# Minibinder substitutions against a Calditrichota DUF503 domain-containing protein

Target sequence: MKMTVGLLAIEIIIPQSGSLKDKRMVINHIKDRLQGKFNVSVAEVGYQEKWQRAQVAIAQVSADRNYVEKTLHKIFRLSDDEHQFEIITYEFEYI

Starting binder sequence: DRDRDRDRRRKRIRFDALKELFANTLRTALKNAEDADESEEAAAFVLFFGERLFERYFGDDDAEEMERVRDAFLRVFERILAEHR

Backbone model:
């Protein structure tokens, strides 16, 4: 059986955040929206102590590599269009 | 001392987040599998993904910490497999 895991790793800045509570609300909204629309796993994996920065990892596993690529690219485009945060860096990795 | 405690807390928070990402990915892979053979193949593949995750975010050369992280991932892996046997 062939499996693919795709990882979209992004670093974001949250200009409107003035506290860890503000950031947590933005991060939870991101997680809820992405996990609600797509069959993906999402976690904040870095800069947990920063009010206005976060590293977010999005992973999807499927037997269909094209589906994984299409899903993660769509997630990137949706995230890049968001006004609550700005993507500073990003990386796609497929295994 | 105070710097060591803050650093240890940061690593724990990151570690917990990575365990959650790994666990959810594994659950999804097992849910998508159609039989026991596919479940075993999916689980082994996701375990490999877990090793890549910890390497990516815990790429320090502290061998003791890396071994502890690997053991914790294996514990999560086995717990989830037991839930889906």
């Amino acid at each position: 059986m062939k499996m693919t895991v795709g990882l979209l790793a992004i670093e974001i800045i949250i200009p409107q955040s003035g506290s860890l509570k503000d950031k947590r609300m933005v991060i939870n909204h991101i997680k809820d929206r992405l996990q609600g629309k797509f069959n993906v796993s999402v976690a904040e994996v870095g800069y947990q102590e920063k009010w206005q920065r976060a590293q977010v990892a999005i992973a999807q596993v499927s037997a269909d590599r094209n589906y994984v690529e299409k899903t993660l690219h769509k997630i990137f485009r949706l995230s890049d269009d968001e006004h609550q945060f700005e993507i500073i860096t990003y990386e796609f990795e497929y295994i | 001392d105070r710097d060591r405690d803050r650093d240890r807390r940061r690593k724990r928070i990151r570690f917990d987040a990575l365990k959650e990402l790994f666990a959810n990915t594994l659950r999804t892979a097992l849910k998508n599998a159609e039989d026991a053979d596919e479940s075993e193949e999916a689980a082994a593949f996701v375990l490999f993904f877990g090793e890549r995750l910890f390497e990516r975010y815990f790429g320090d050369d502290d061998a003791e910490e890396m071994e502890r992280v690997r053991d914790a991932f294996l514990r999560v892996f086995e717990r989830i497999l037991a839930e889906h046997r």

All structures and binding outcomes described here were computed from models of the complex, not measured.

## Helix 1 and the target's polar residues

Compared with the starting design, which served as the first baseline, the E20D mutant showed no change in predicted affinity. The binder's Glu20 had formed a salt bridge with target Lys31, whereas the shorter Asp held no steady contact. The bridge apparently contributed little, as is common for exposed charge pairs. The baseline was kept.

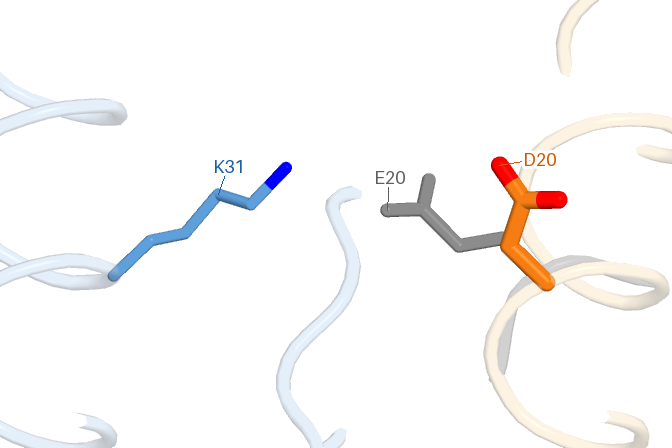
E20D near target Lys31, with the old side chain in gray, the new one in orange and target residues in blue. The close-ups each come from a single predicted structure, whose polar contacts are dashed; the text goes by what most predictions agree on, which may be fewer bonds.

R10K seemed inconsequential for predicted binding. The binder's Arg10 had lain against target Glu49 and formed a salt bridge with it, and Lys did both as well. Either long, positive side chain appeared to serve, and Arg stayed.

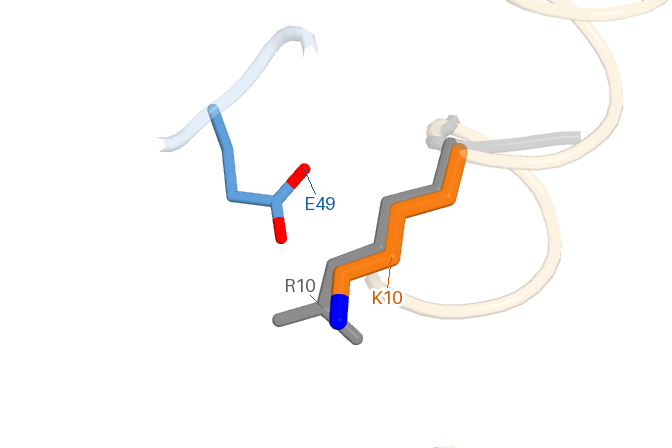
R10K beside target Glu49.

The mutant combining R14V, L18M and E20N was predicted to lower affinity sharply and was dropped. In the baseline, binder Arg14 had grazed target Val45 and Gln48, Leu18 had rested on Val45, and Glu20 had paired with Lys31. The mutant could not be placed reliably on the target. Since the Lys31 bridge had already proved dispensable, the poor helix former Val or the altered packing at position 18 seemed likelier causes.

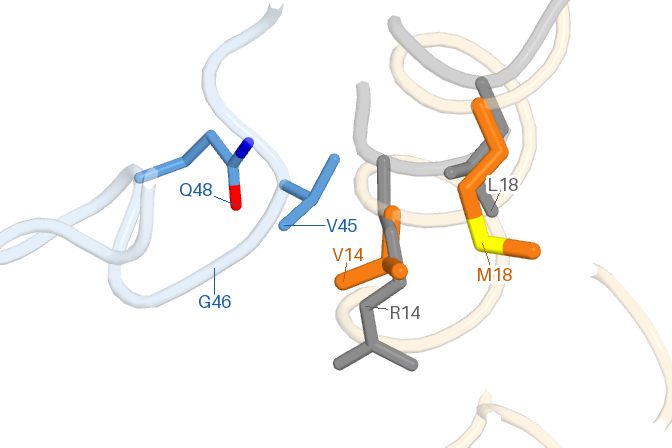
R14V and L18M with target Val45, Gly46 and Gln48.

With N24S and F48R, the binder ranked above the baseline in predicted binding. Binder Asn24 had only brushed target Ser41, while the smaller Ser formed a hydrogen bond to it. On helix 2, Phe48 had lain against target Ile95, and Arg made no lasting contact in this model. The bridge from binder Glu20 to target Lys31 also disappeared. The new hydrogen bond was a plausible source of the gain, although neither substitution was tested alone. Both entered the baseline.

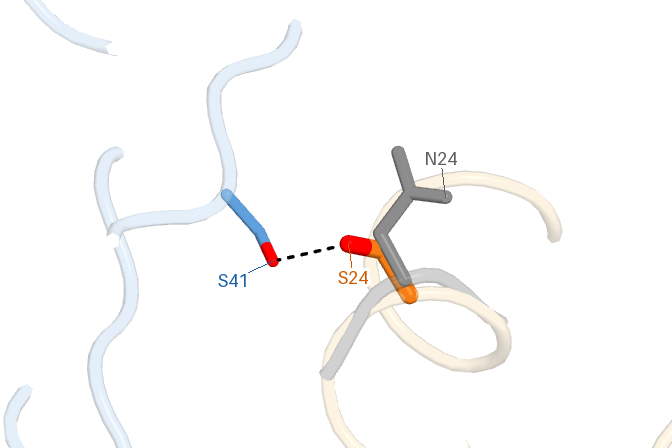
N24S beside target Ser41.

For R14Q, the computed affinity did not depart from the baseline. Gln replaced the glancing contacts of binder Arg14 with a hydrogen bond to the backbone of target Val45. An amide suits an exposed strand backbone, but the bond brought no evident benefit, perhaps because water could satisfy the same groups. Arg14 was retained.

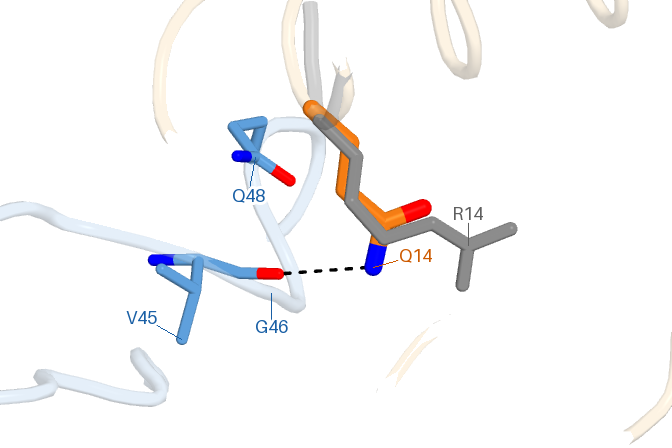
R14Q with target Val45, Gly46 and Gln48.

## Helix 2 and the target's sheet

Relative to the baseline, the binder carrying F45Y showed no change in predicted affinity. Binder Phe45 had covered target Met3, Thr4, Val5 and Ile95, where the two ends of the target chain meet. Tyr kept only Met3, while binder Phe49 gained a contact with target Leu7. That gain may have offset the poorer fit of a hydroxyl-bearing ring on this largely nonpolar patch. The substitution was not adopted.

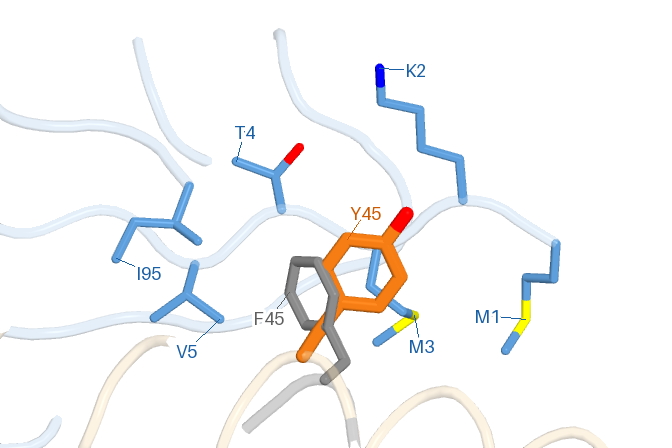
F45Y with target Met1, Lys2, Met3, Thr4, Val5 and Ile95.

E38V appeared to make no difference to modelled binding and was set aside. Binder Glu38 had touched target Met1, and Val did not. Elsewhere, binder Arg48 settled against target Ile95 and Arg56 against Ala9 and Glu91, while Phe45 lost Thr4 and Ile95. The contact with the target's first residue, which is probably mobile, seemed expendable.

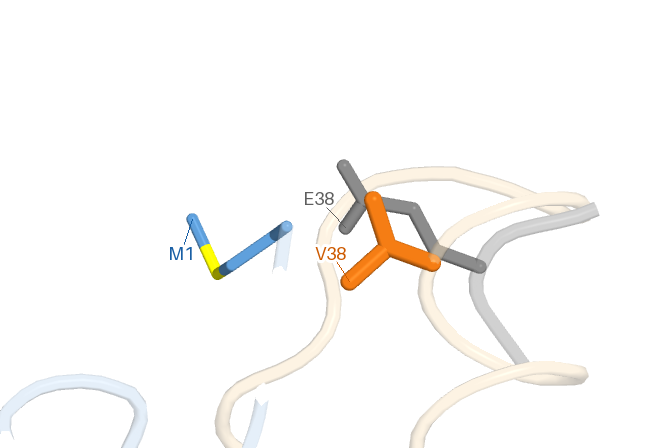
E38V near target Met1.

The A29Q and R56A mutant was predicted to be strongly affinity-lowering, and it yielded no trustworthy complex. Binder Ala29 had sat against target Val61, where Gln may have been too large. Binder Arg56 had lain on target Leu7 and formed salt bridges with Glu91 and Glu93, which Ala could not replace. Either change could have explained the loss, and neither was kept.

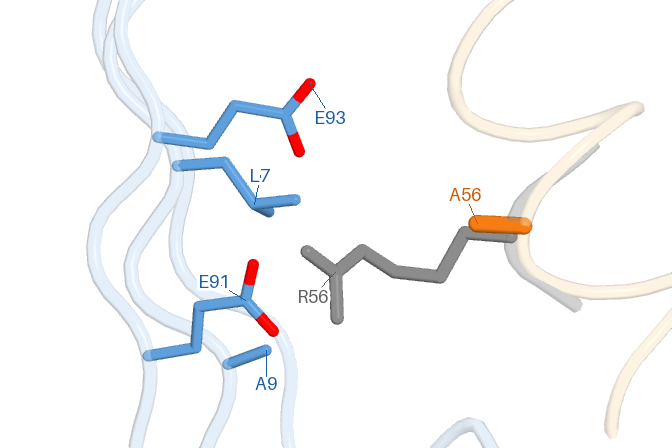
R56A laid onto the earlier design's pose, with target Leu7, Ala9, Glu91 and Glu93.

With A42I, F49S and Y57M, the binder fell far below the baseline in predicted binding. Ile lost the contact that binder Ala42 had made with target Met3, and Met lost that of Tyr57 with target Val45. Binder Phe49 had spanned target Val5, Ala59 and Ile95, but Ser reached only Val5.

The effects spread further: binder Thr28 left target Val61, Phe45 left Ile95, and Arg52 lost its salt bridge to Glu93. New hydrogen bonding between binder Thr25 and target Ser41 did not compensate. Removing a large ring from the hydrophobic center was a likely cause, though not an isolated one. The baseline stood.

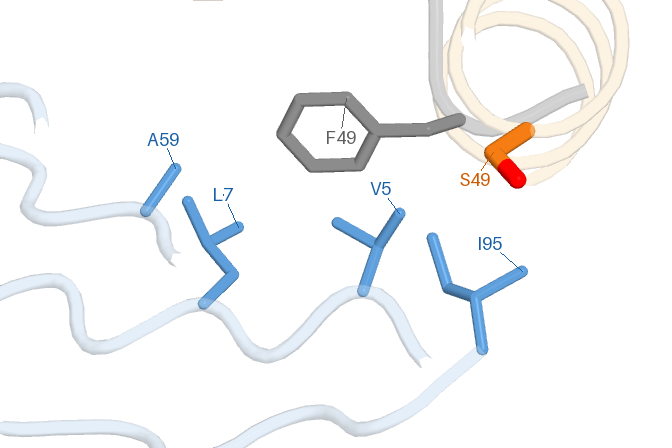
F49S with target Val5, Leu7, Ala59 and Ile95.

## Both helices over the hydrophobic center

For L21I, A29H and E41S together, the prediction was a steep decline from the baseline, with no dependable binding geometry. Binder Leu21 had nestled among target Ser41, Val42, Ala43 and Ala59. Ile branches closer to the backbone and may have fitted this shallow surface poorly, while His put a ring where binder Ala29 had met target Val61. Binder Glu41 had scarcely reached target Met1, making its replacement a weaker suspect. The mutant was discarded.

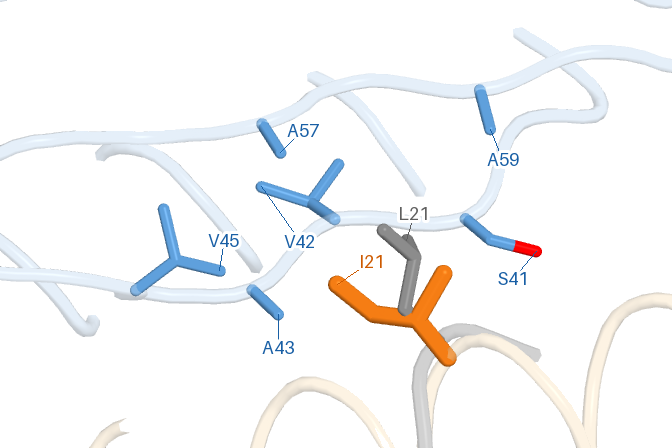
L21I laid onto the earlier design's pose, with target Ser41, Val42, Ala43, Val45, Ala57 and Ala59.

In comparison to the baseline, the F45L mutant showed a gain in predicted affinity. Leu kept the contacts of Phe with target Met3, Thr4, Val5 and Ile95. In addition, binder Thr25 reached target Val5 and Phe49 reached Leu7. The smaller side chain probably let both helices settle onto the sheet while still covering its own patch, which Tyr had not managed. F45L was carried forward.

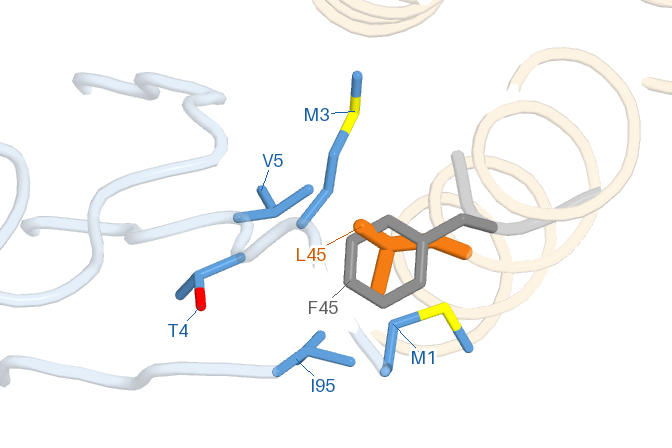
F45L with target Met1, Met3, Thr4, Val5 and Ile95.

R10Y, L21I and A29R together seemed highly unfavorable to predicted binding and were rejected. No convincing complex emerged. Tyr removed the charge with which binder Arg10 had paired with target Glu49, Ile again reshaped the contact around target Ala43, and Arg brought bulk and charge to target Val61. Because L21I again came with a larger residue at position 29, their effects could not be separated.

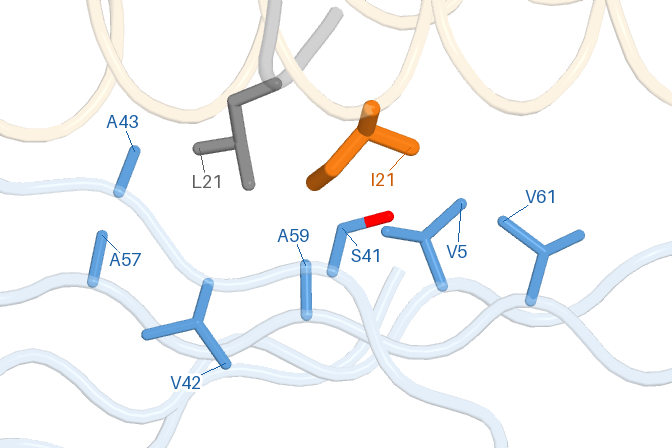
L21I with target Val5, Ser41, Val42, Ala43, Ala57, Ala59 and Val61.

The mutant with S24Y, A29E and N32W was classed as severely affinity-lowering in the predictions, and its position on the target was uncertain. Tyr replaced the small binder Ser24 that had bonded to target Ser41. Glu put a charge against target Val61, and Trp replaced binder Asn32, which had just skimmed target Met3 and Val61. Enlarging all of these on one helix face may have held helix 1 off the sheet. None was retained.

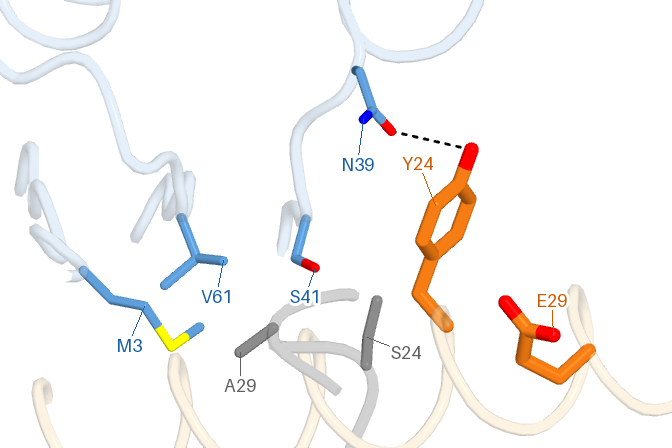
S24Y and A29E with target Met3, Asn39, Ser41 and Val61.

With L18F, L21D and E38T, the binder ranked far below the baseline in computed affinity and had no reliable docked arrangement. Asp placed a charge where binder Leu21 had covered target Ala43 and Ala59, which was probably costly on so nonpolar a surface. Phe added bulk where binder Leu18 had met target Val45. Binder Glu38 had no stable contact to lose. The baseline was unchanged.

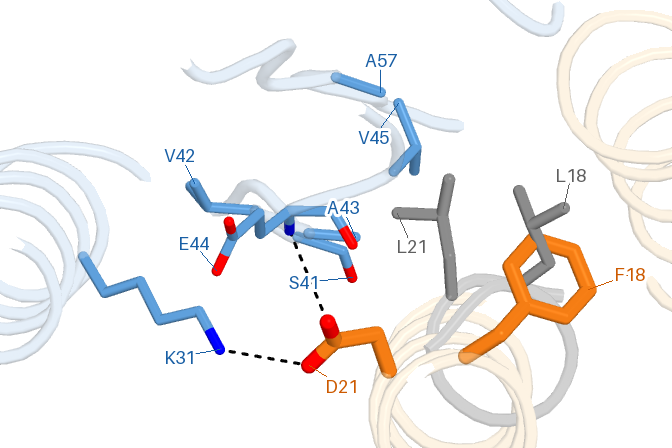
L21D and L18F with target Lys31, Ser41, Val42, Ala43, Glu44, Val45 and Ala57.

For A29V, A42S and F49P, the computed result was a large drop from the baseline, again without a credible complex. Pro removed the binder ring that had covered target Val5, Leu7, Ala59 and Ile95, and probably distorted helix 2 as well. Val added branching against target Val61, and Ser added polarity against target Met3. Pro was the most obvious suspect, but the share of each was unknown, and all were dropped.

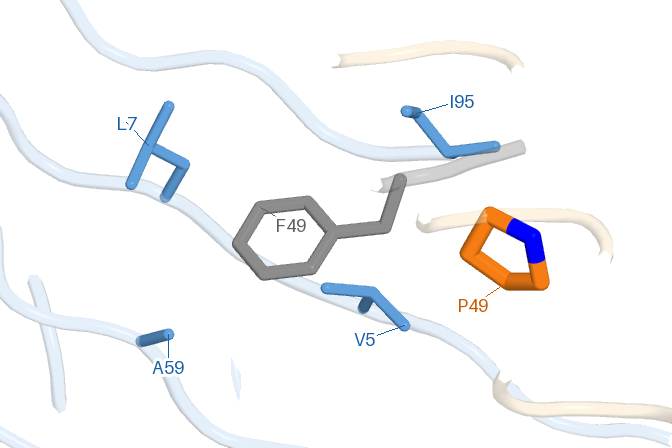
F49P with target Val5, Leu7, Ala59 and Ile95.

## The borders of the hydrophobic patch

Against the baseline, the binder carrying L45Y and R56E showed a large loss of predicted affinity and could not be positioned with confidence. Binder Arg56 had lain on target Leu7 and Ala9 and paired with Glu91 and Glu93, so Glu would have faced like charges. Tyr at binder position 45 had earlier been about as good as Phe. It may have given back the advantage of Leu, but the charge reversal seemed the larger problem. Neither substitution was kept.

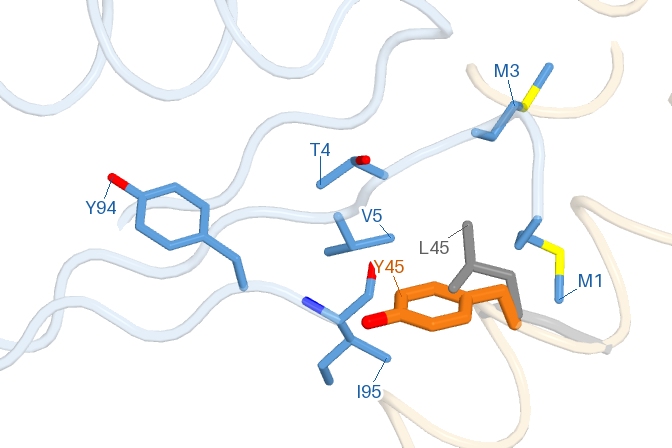
L45Y laid onto the earlier design's pose, with target Met1, Met3, Thr4, Val5, Tyr94 and Ile95.

A33S with L45V appeared inconsequential for predicted binding. Binder Ala33 had made only faint contact with target Met3, and Ser made none consistently. Val45 of the binder kept target Met3, Val5 and Ile95 but lost Thr4. Binder Leu21 also lost target Ala59, and Leu53 lost Leu7. Despite these losses, a compact aliphatic residue seemed sufficient at position 45. The baseline kept Ala33 and Leu45.

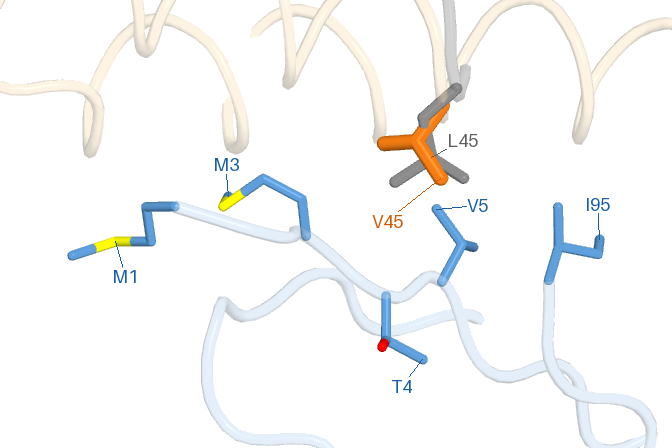
L45V with target Met1, Met3, Thr4, Val5 and Ile95.

The R14K, A29V and F49D mutant was predicted to be markedly affinity-lowering and gave no well-defined complex. Lys was a mild change at binder position 14, which had little contact with the target. Asp, however, put a carboxylate where binder Phe49 had covered the target's hydrophobic center, and Val may again have crowded target Val61. The mutant was not carried forward.

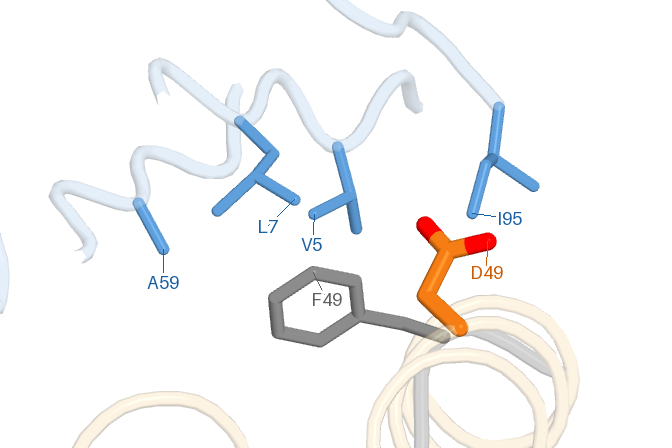
F49D laid onto the earlier design's pose, with target Val5, Leu7, Ala59 and Ile95.

With I13L, R14Q and N32L, the binder ranked above the baseline in predicted affinity. Binder Leu13 lay against target Gln48 as Ile had, and Gln14 again formed a hydrogen bond to the backbone of target Val45. Where binder Asn32 had hardly reached the target, Leu packed against Met3, Val61 and Ser62. Binder Leu21 lost its contact with target Val42. As R14Q alone had been neutral and I13L kept the same partner, the wider nonpolar coverage from Leu32 was the likeliest explanation, though it was not tested alone. All three substitutions were adopted.

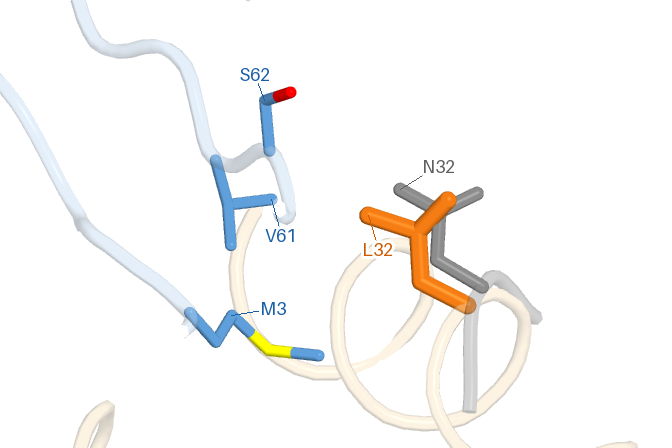
N32L with target Met3, Val61 and Ser62.

## The whole interface

The best design carried I13L, R14Q, N24S, N32L, F45L and F48R. It was predicted to bind far better than the starting design, and its interface was modelled with confidence.

Final binder sequence: DRDRDRDRRRKRLQFDALKELFASTLRTALKLAEDADESEEAAALVLRFGERLFERYFGDDDAEEMERVRDAFLRVFERILAEHR

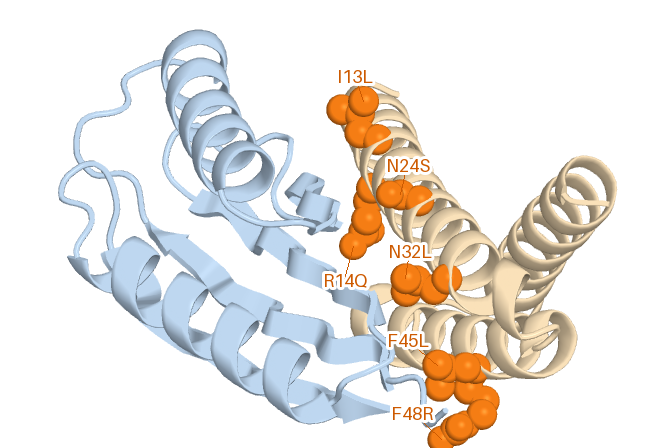
The final complex, with the target in pale blue, the binder in pale orange and the side chains that differ from the start as orange spheres.

## What the target wants from a binder

The predictions favored two helices lying close against the target's largely hydrophobic sheet. At the center, binder Leu21 covered target Ala43 and Ala59, and Phe49 covered Val5, Leu7, Ala59 and Ile95. Position 45 favored a compact aliphatic side chain over target Met3, Val5 and Ile95: Leu outranked Phe, and Val was about as good as Leu. Binder Thr25, Thr28 and Ala29 lay against target Val61, with Leu32 extending the coverage to Met3 and Ser62. Binder Leu18 and Tyr57 flanked target Val45.

Around this core, the best-ranked design used a small hydrogen-bonding Ser24 opposite target Ser41, Arg52 opposite Glu93, and Arg56 opposite Glu91 and Glu93. The periphery was more forgiving, with Lys at binder position 10, Gln at 14, Asp at 20 and Val at 38 each predicted to be neutral.

The predictions disfavored every mutant that enlarged binder Ala29, replaced Leu18, Leu21 or Phe49, or removed the positive charge of Arg56. Those substitutions always came with others, so their individual costs remained uncertain. Taken together, the models argued against extra bulk where helix 1 meets target Val61, polar or helix-breaking residues in the hydrophobic center, and negative charge facing the target's Glu91 and Glu93.